Student: The target is a DUF5675 family protein from Spirosoma, with this sequence: MNIQIIRFQKGTESTLSKVVVDNVVKGYVLEDTDRGLMNTMSLSEISQIKKKNRTAIPSGRYQLKLTHSTRFNKLMPELLNVPGFGGIRIHPGNYVTDTEGCLLPGLSFNKDANGYLRVWESRKLYDSLLSDIRAAVKRNEAIYCELIRQYQL

The starting minibinder is: VKSIEEISFRGDREVNRLADEFVAAHGDFGRRERIERRILDHIDRRYGREFDIRRHRPNIEDLVELIERQR

In silico complex, binder last:
């Protein structure tokens, strides 16, 4: 199972992507500011560029697994081996938060009155993605998540 | 300090009215954003000693569903 997160629009303090599951467009993902990180960079290079709680994770390919969240006592999607980041999950939300690099799904988006990007119906898309992920786990399929840049001028 | 799920909204007429207005504003992003701000401001003012809504902000659709589910 392949999830592509295609970064196509920059906001004031955020990054907007399309999310595609095995060539099916599912909706959008909102992230913190894309500062040009790549997962081929050293931890030192990442540390020099990263702003704590305000930086999107490096572009590249990551394995995704359902892992136990001790806080919520449930299995949730996690991207593994993200250099310079820990606990990177797909989870519901409308705006980027002070969380470090998480992926916020939503069926629609807009710029709010202050010019900040936001998503809507985050739970609905999250539940759909989680259903797809669970089905792949049941089939014993490895799950990969790839973050790609396709900005337009 | 409580989680948002531990807060009782049942007797709060203002937040319940705002939740109804949010549902009715389906398809109108601008109106929904204004209602969302009013819901968050109201929760901050009335429940801010129990729960920091600004620090632990839930997505608005889950919040509205939580308010409605308590009725």
């Amino acid at each position: 199972m392949n999830i592509q997160i295609i970064r196509f629009q920059k906001g004031t303090e955020s990054t907007l992507s399309k999310v595609v599951v095995d060539n099916v467009v599912k909706g959008y993902v909102l992230e913190d500011t894309d500062r040009g990180l790549m997962n081929t960079m050293s931890l030192s290079e990442i540390s020099q560029i990263k702003k704590k709680n305000r930086t999107a994770i490096p572009s590249g390919r990551y394995q995704l697994k359902l892992t136990h969240s001790t806080r919520f006592n449930k299995l949730m999607p996690e991207l593994l081996n993200v250099p310079g980041f820990g606990g990177i999950r797909i989870h519901p939300g409308n705006y980027v938060t002070d969380t470090e690099g998480c992926l916020l799904p939503g069926l629609s988006f807009n710029k709010d009155a202050n010019g900040y990007l936001r998503v809507w119906e985050s739970r609905k898309l999250y539940d759909s993605l989680l259903s797809d992920i669970r089905a792949a786990v049941k089939r014993n399929e490895a799950i990969y998540c790839e973050l790609i840049r396709q900005y337009q001028l | 300090v409580k989680s948002i799920e531990e807060i009782s909204f049942r007797g709060d007429r203002e937040v319940n009215r705002l939740a109804d207005e949010f549902v009715a504003a389906h398809g109108d992003f601008g109106r929904r954003e204004r209602i969302e701000r009013r819901i968050l401001d109201h929760i901050d003012r009335r429940y801010g000693r129990e729960f920091d809504i600004r620090r632990h902000r839930p997505n608005i659709e889950d919040l509205v569903e939580l308010i409605e589910r308590q009725r």

Tutor: All the structures and binding outcomes here are computed rather than measured.

Student: Is binding predicted to be preserved in the binder variant Phe29His/Arg55Lys/Asn59Asp?

Tutor: Preserved and improved, so this becomes the working design. His29, in helix 2, keeps phenylalanine's packing against target Asn110 and Trp120 and adds a hydrogen bond to Ser108. In the binder's loop, Asn59 only rested against target Gly93, whereas Asp59 hydrogen-bonds to the backbone of Gly93 and Asn94. Position 55 has no steady contact either way. The new bonds plausibly help, but no single swap can take the credit.

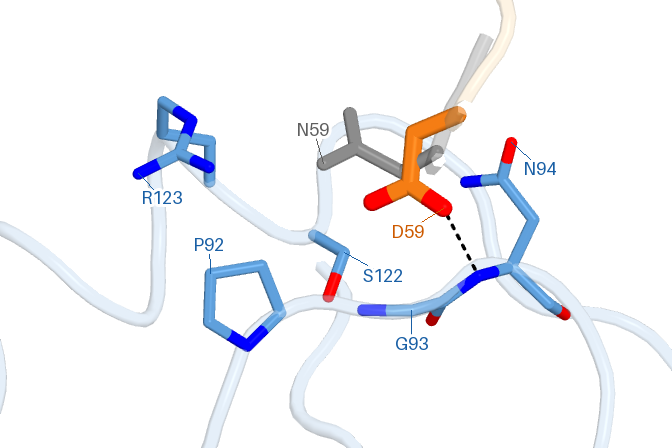
Asn59Asp near target Gly93 and Asn94, with the old side chain gray, the new one orange and target residues blue. These views use one predicted model apiece and draw its polar contacts as dashes; the text counts only contacts that most of the models share.

Student: By your best estimate, does Arg32Ala/Glu36Ile/Arg57Leu strengthen, weaken or preserve binding?

Tutor: Weakens it greatly, by this estimate, leaving no reliable binding arrangement. In the working design, Arg32 lies against target Trp120, Glu36 forms a salt bridge with target Arg118, and Arg57 touches target Tyr95. Alanine has little reach and isoleucine has no charge, so several losses could contribute.

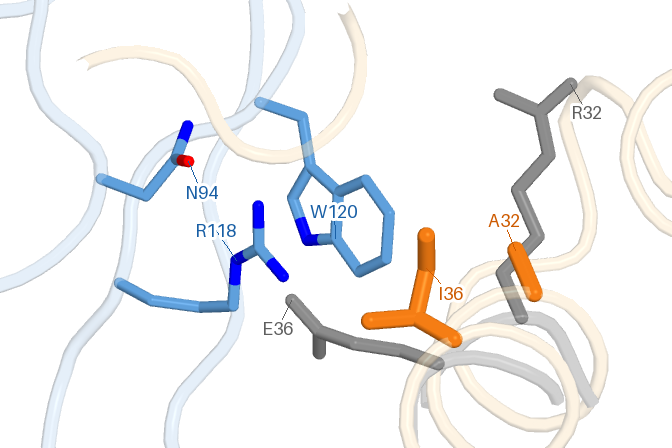
Glu36Ile and Arg32Ala with target Arg118 and Trp120.

Student: How would you classify Glu61Leu's predicted effect on affinity: enhancing, neutral or detrimental?

Tutor: Strongly detrimental; the model cannot place this variant with confidence. Glu61, in helix 3, packs against target Trp120 and hydrogen-bonds to Asn94 and the Glu121 backbone. Leucine's greasy side chain probably suits these polar surroundings poorly.

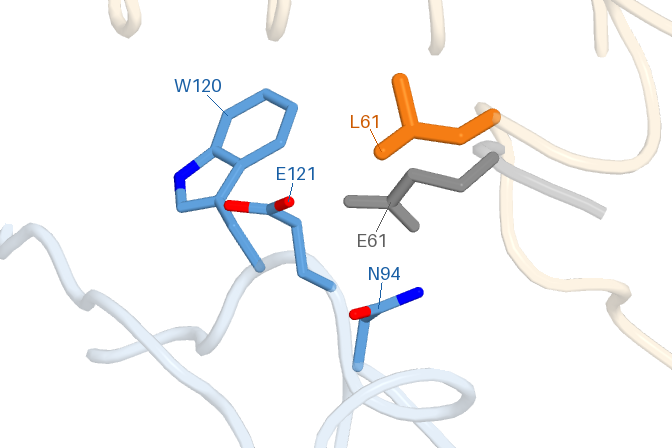
Glu61Leu with target Asn94, Trp120 and Glu121.

Student: Does predicted binding survive Glu33Asn/Asp59Asn/Glu61Lys?

Tutor: No, it's sharply reduced, with no dependable complex. Glu33 was packing against target Asp112 and Trp120, while Asp59 and Glu61 were hydrogen-bonding around target Asn94. Removing these negative charges and adding a positive one may disrupt that network, though the effects can't be separated.

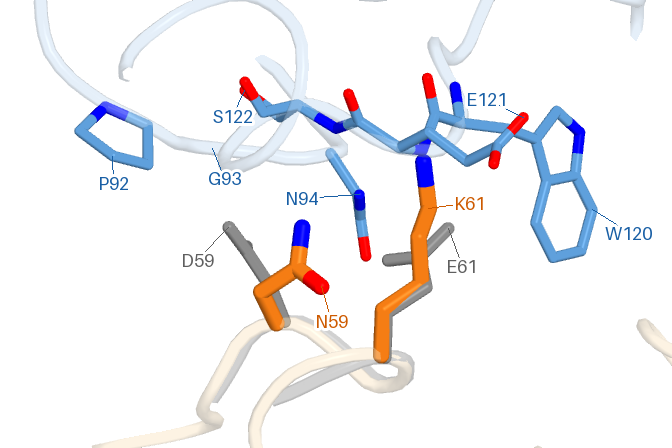
Glu61Lys and Asp59Asn laid onto the earlier pose, near target Gly93, Asn94 and Glu121.

Student: What is your estimate for Glu61Asp?

Tutor: It strengthens predicted binding and becomes the working design. The shorter Asp61 gives up glutamate's hydrogen bonds and only grazes target Glu121 and Ser122. Binder Asp59 loses its bond to the target's Gly93 backbone, but gains packing on Pro92 and a hydrogen bond to Asn94. Binder His29 lets go of target Ser108 and Asn110. So Glu61's own bonds are dispensable, and a shorter acid may let the neighboring loop settle better.

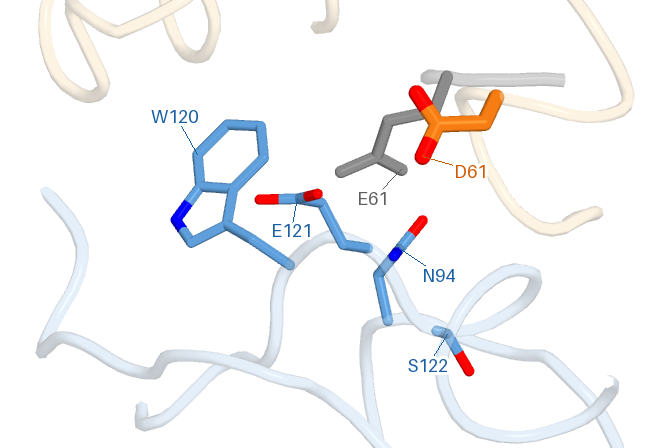
Glu61Asp with target Asn94, Glu121 and Ser122.

Student: Is Arg32Ile expected to be enhancing, neutral or detrimental?

Tutor: Strongly detrimental, in the prediction. Ile32 still touches target Trp120, but binder Phe22 loses that ring, and binder Glu33 loses its hydrogen bond to the target's Ala113 backbone. Arginine's long chain and flat, charged tip can lie along an aromatic ring; a short, branched replacement seems to unsettle the whole cluster.

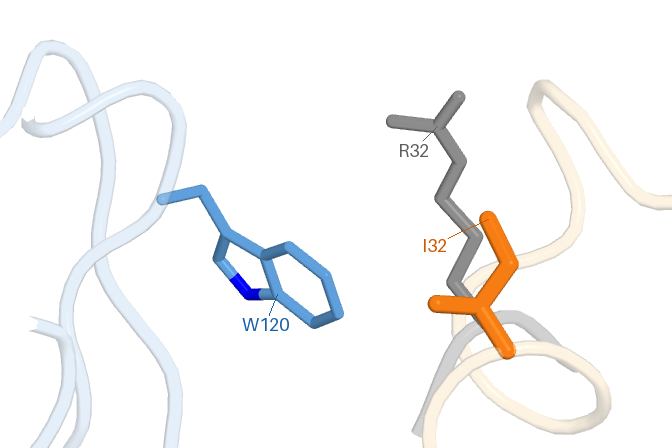
Arg32Ile beside target Trp120.

Student: Is binding preserved with His56Gln?

Tutor: No, it's predicted to be reduced. Neither side chain at this loop position steadily touches the target, so the contacts don't explain the drop.

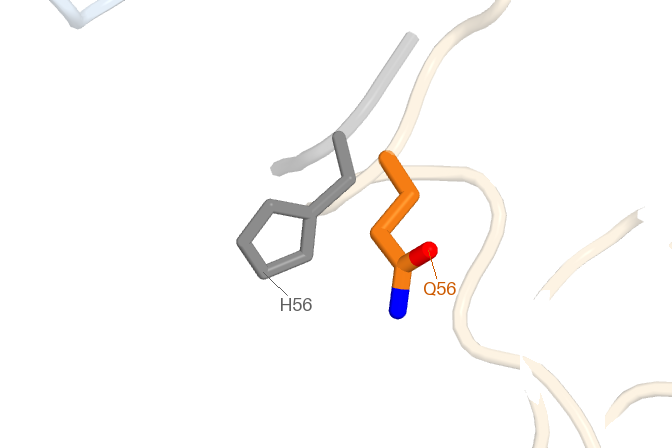
His56Gln, with no target residue close enough to draw.

Student: Would you estimate that Ser3Arg/Glu5Asp/His56Gln strengthens, weakens or preserves binding?

Tutor: Weakens, by this estimate. None of these loop positions has a lasting target contact before or after. His56Gln is unfavorable alone and may account for the result, leaving the other swaps' effects unclear.

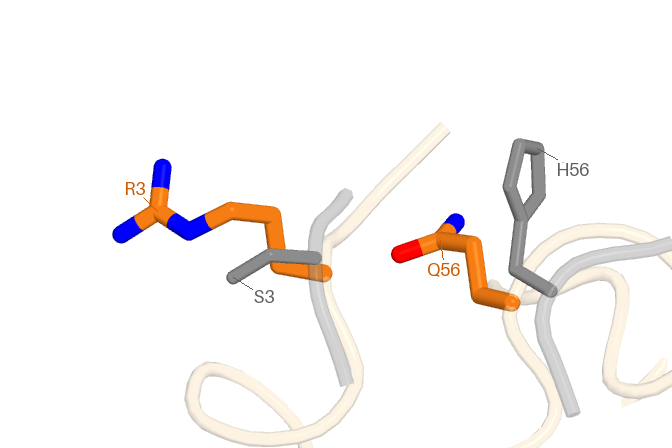
Ser3Arg and His56Gln, with no target residue in range.

Student: How do you classify Ser3Arg/Leu40Phe/His56Gln?

Tutor: Strongly detrimental to predicted affinity. The swapped residues, including position 40 in helix 2, make no steady target contact. Elsewhere, binder His29 regains target Ser108 and Asn110, and binder Asp61 bonds to the target's Glu121 backbone, while binder Asp59 slips off target Pro92. Added contacts need not mean a better complex.

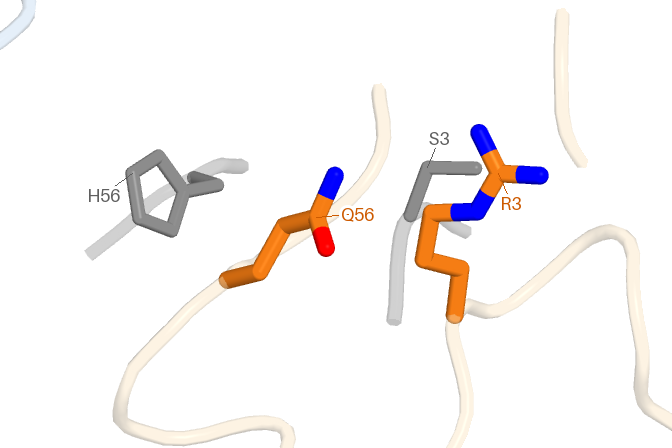
His56Gln and Ser3Arg, with no target residue near enough to show.

Student: Does binding hold up in Phe22Ile/Arg57Tyr/Asp59Glu?

Tutor: No, predicted binding falls steeply, and the binder's position becomes uncertain. Phe22, in helix 1, was touching target Trp120, Arg57 was against Tyr95, and Asp59 was engaging Pro92 and Asn94. Losing Phe22's ring or lengthening the acid at 59 could spoil the fit, but neither is tested alone.

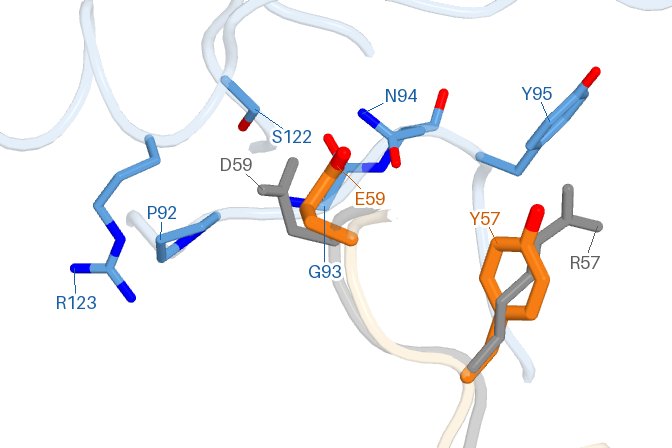
Asp59Glu and Arg57Tyr overlaid on the earlier pose, with target Pro92, Asn94 and Tyr95.

Student: What is your best estimate for His29Gln/Glu33Ser/Asp59His?

Tutor: Much weaker binding, by this estimate, with no trustworthy pose. His29 and Glu33 both lay against target Trp120. Glutamine lacks a ring, serine probably cannot reach the target's Ala113 backbone, and histidine puts a bulkier group where Asp59 bonded to target Asn94.

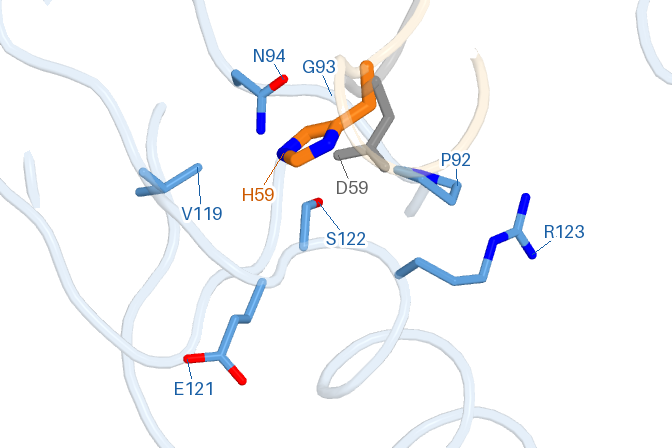
Asp59His overlaid on the earlier pose, near target Pro92, Gly93 and Asn94.

Student: Enhancing, neutral or detrimental: Arg32Leu/Glu36Gln/Arg57Asp?

Tutor: Predicted to be very detrimental, and no convincing complex emerges. Gln36 resembles glutamate in shape but cannot form its salt bridge with target Arg118. The arginines that touched target Trp120 and Tyr95 go too, so the bridge's own importance remains uncertain.

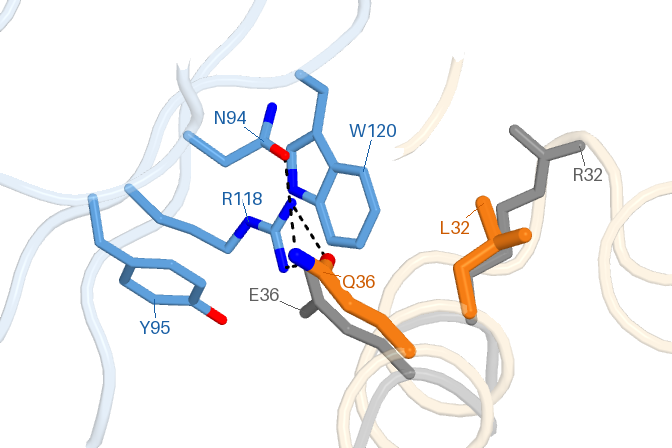
Glu36Gln and Arg32Leu with target Tyr95, Arg118 and Trp120.

Student: Is binding retained with Glu33Ile/Pro58Ile/Ile60Val?

Tutor: No, it's greatly reduced in the model, which finds no secure placement. Ile33 cannot make glutamate's bond to target Ala113. Pro58 only brushed target Asn94, and Ile60 bonded to it through its own backbone. Valine keeps that backbone group, but these swaps might alter the loop shape that presents it.

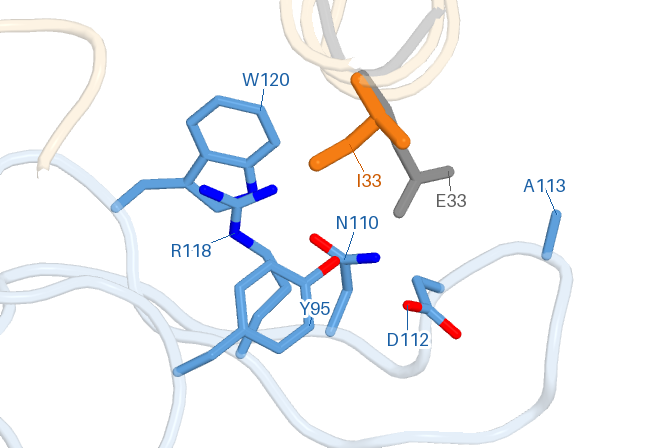
Glu33Ile on the earlier pose, with target Asp112, Ala113 and Trp120.

Student: Do you estimate that Leu40Phe alone strengthens, weakens or preserves binding?

Tutor: It weakens predicted binding considerably. Neither side chain has a steady target contact, and binder His29 even gains a bond to target Ser108. The contacts don't account for this outcome.

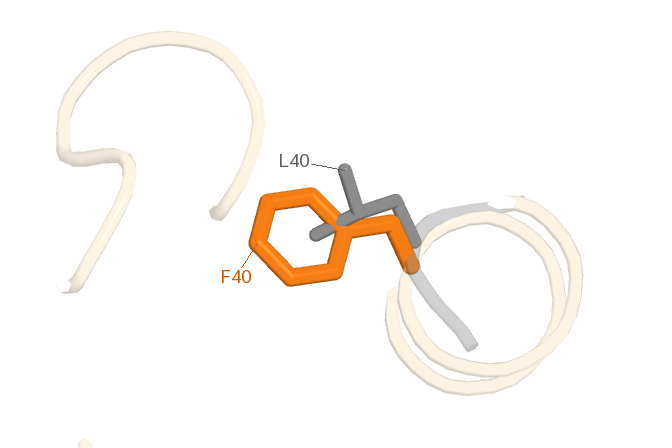
Leu40Phe, with no target residue within drawing distance.

Student: Which class does Glu33Met fall into?

Tutor: Detrimental, as computed. Methionine removes a like-charge pairing with target Asp112 and packs against Arg118 and Trp120, but loses the Asp112 packing and the Ala113 backbone bond. Binder Glu36 picks up target Tyr95, and binder His29 picks up target Asn110. I infer that glutamate's contacts are worth more than relieving the repulsion.

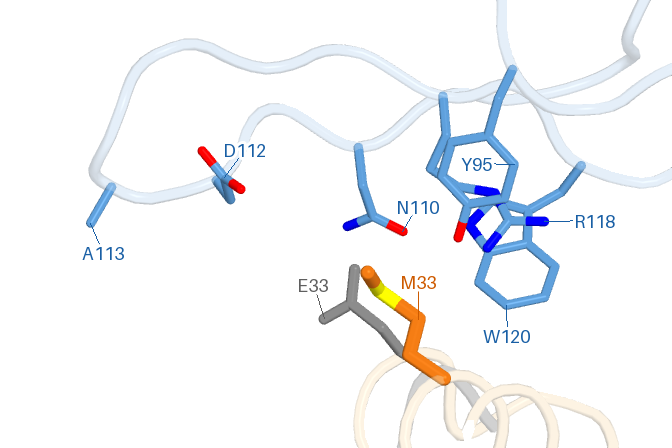
Glu33Met with target Asp112, Ala113, Arg118 and Trp120.

Student: Is binding preserved in Glu36Pro/Ile60Thr/Asp61His?

Tutor: No, the prediction is far poorer, without a credible docking position. Proline removes the salt bridge to target Arg118 and may distort helix 2. The other swaps change the start of helix 3, where Ile60 bonded to target Asn94 and Asp61 skimmed Glu121 and Ser122. Any of them could contribute.

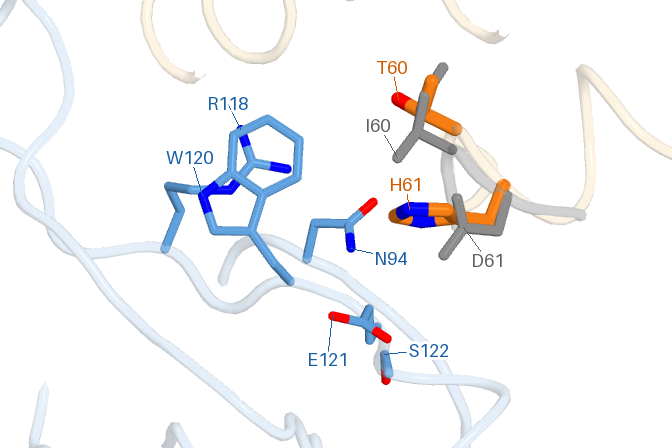
Asp61His and Ile60Thr on the earlier pose, near target Asn94, Glu121 and Ser122.

Student: What do you estimate for Glu5Asp/Leu40Phe/Arg57Ile?

Tutor: Stronger binding, by this estimate, making it the working design. None of the new side chains steadily touches the target, and position 57 gives up Tyr95. However, binder Lys55 now hydrogen-bonds through its backbone to target Arg71, and binder Pro58 packs against target Phe72 and Gly93. Ile57 may reshape the loop, but it isn't tested alone. Leu40Phe scores poorly by itself, so context evidently matters.

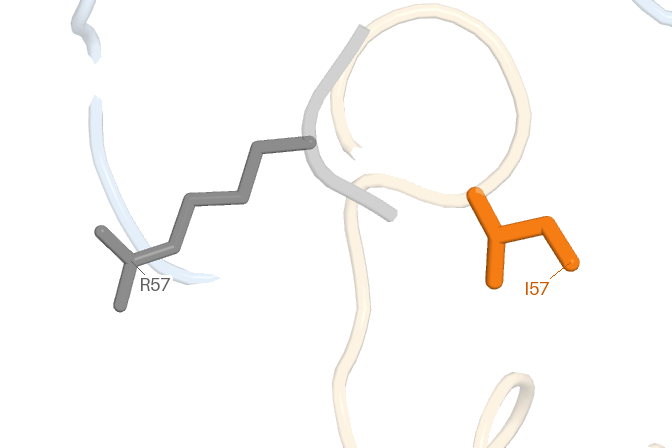
Arg57Ile with the old binder laid onto the new pose and no target residue close enough to draw.

Student: How would you classify His29Tyr/Glu33Pro/Ile60Leu?

Tutor: Strongly detrimental by prediction, with no well-defined complex. Pro33 cannot make glutamate's bond to target Ala113 and may kink helix 2. Tyr29 also enlarges the ring beside target Trp120, and Leu60 changes the residue whose backbone held target Asn94. Proline is a likely culprit, though unproven.

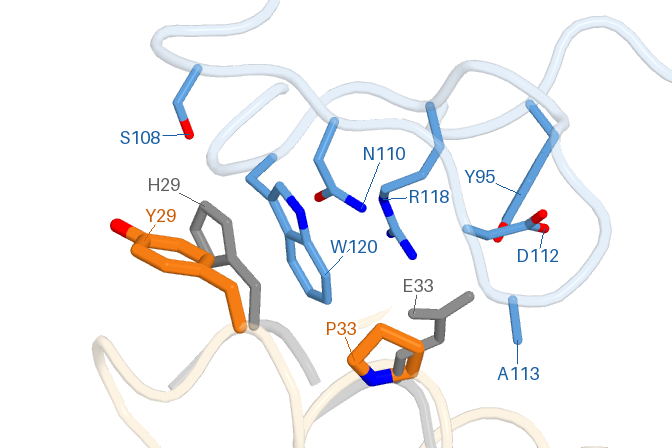
Glu33Pro and His29Tyr on the earlier pose, with target Asp112, Ala113 and Trp120.

Student: Which design comes out best overall?

Tutor: The one carrying Glu5Asp/Phe29His/Leu40Phe/Arg55Lys/Arg57Ile/Asn59Asp/Glu61Asp. It is predicted to bind far better than the start, with a confidently modelled interface: VKSIDEISFRGDREVNRLADEFVAAHGDHGRRERIERRIFDHIDRRYGREFDIRKHIPDIDDLVELIERQR

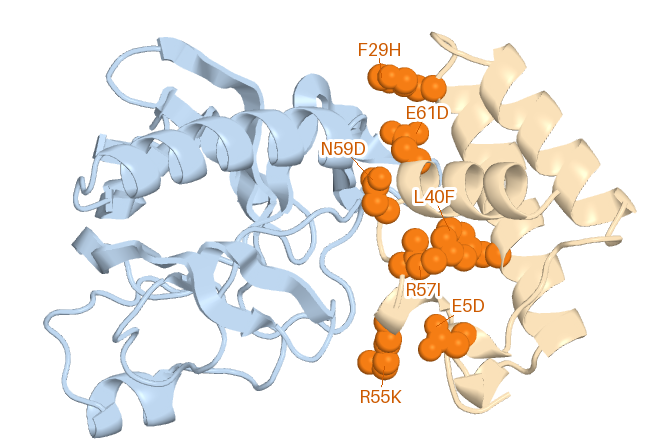
The final complex, with the target pale blue, the binder pale orange and side chains that differ from the start as orange spheres.

Student: So what does this target want from a binder?

Tutor: The predictions favor surrounding target Trp120 with rings at binder positions 22 and 29, arginine at 32 and glutamate at 33, which also reaches the target's Ala113 backbone. The single swaps at 32 and 33 give the firmest evidence. Binder Glu36 and Asp62 pair with target Arg118 and Arg123, though neither is tested alone.

They also favor a closely fitted loop: binder Pro58, Asp59 and Ile60 hydrogen-bond to target Asn94, with Pro58 packing on Phe72 and Gly93, Asp59 packing on Pro92, and Lys55's backbone reaching Arg71. Position 61 does best with a short acid, and histidine is preferred to glutamine at 56.

The predictions argue against hydrophobic replacements at 32, 33 and 61 and, less conclusively, against prolines in helix 2 or replacing Asp59. Swaps outside the contact surface need care too, since their effect can depend on what changes with them.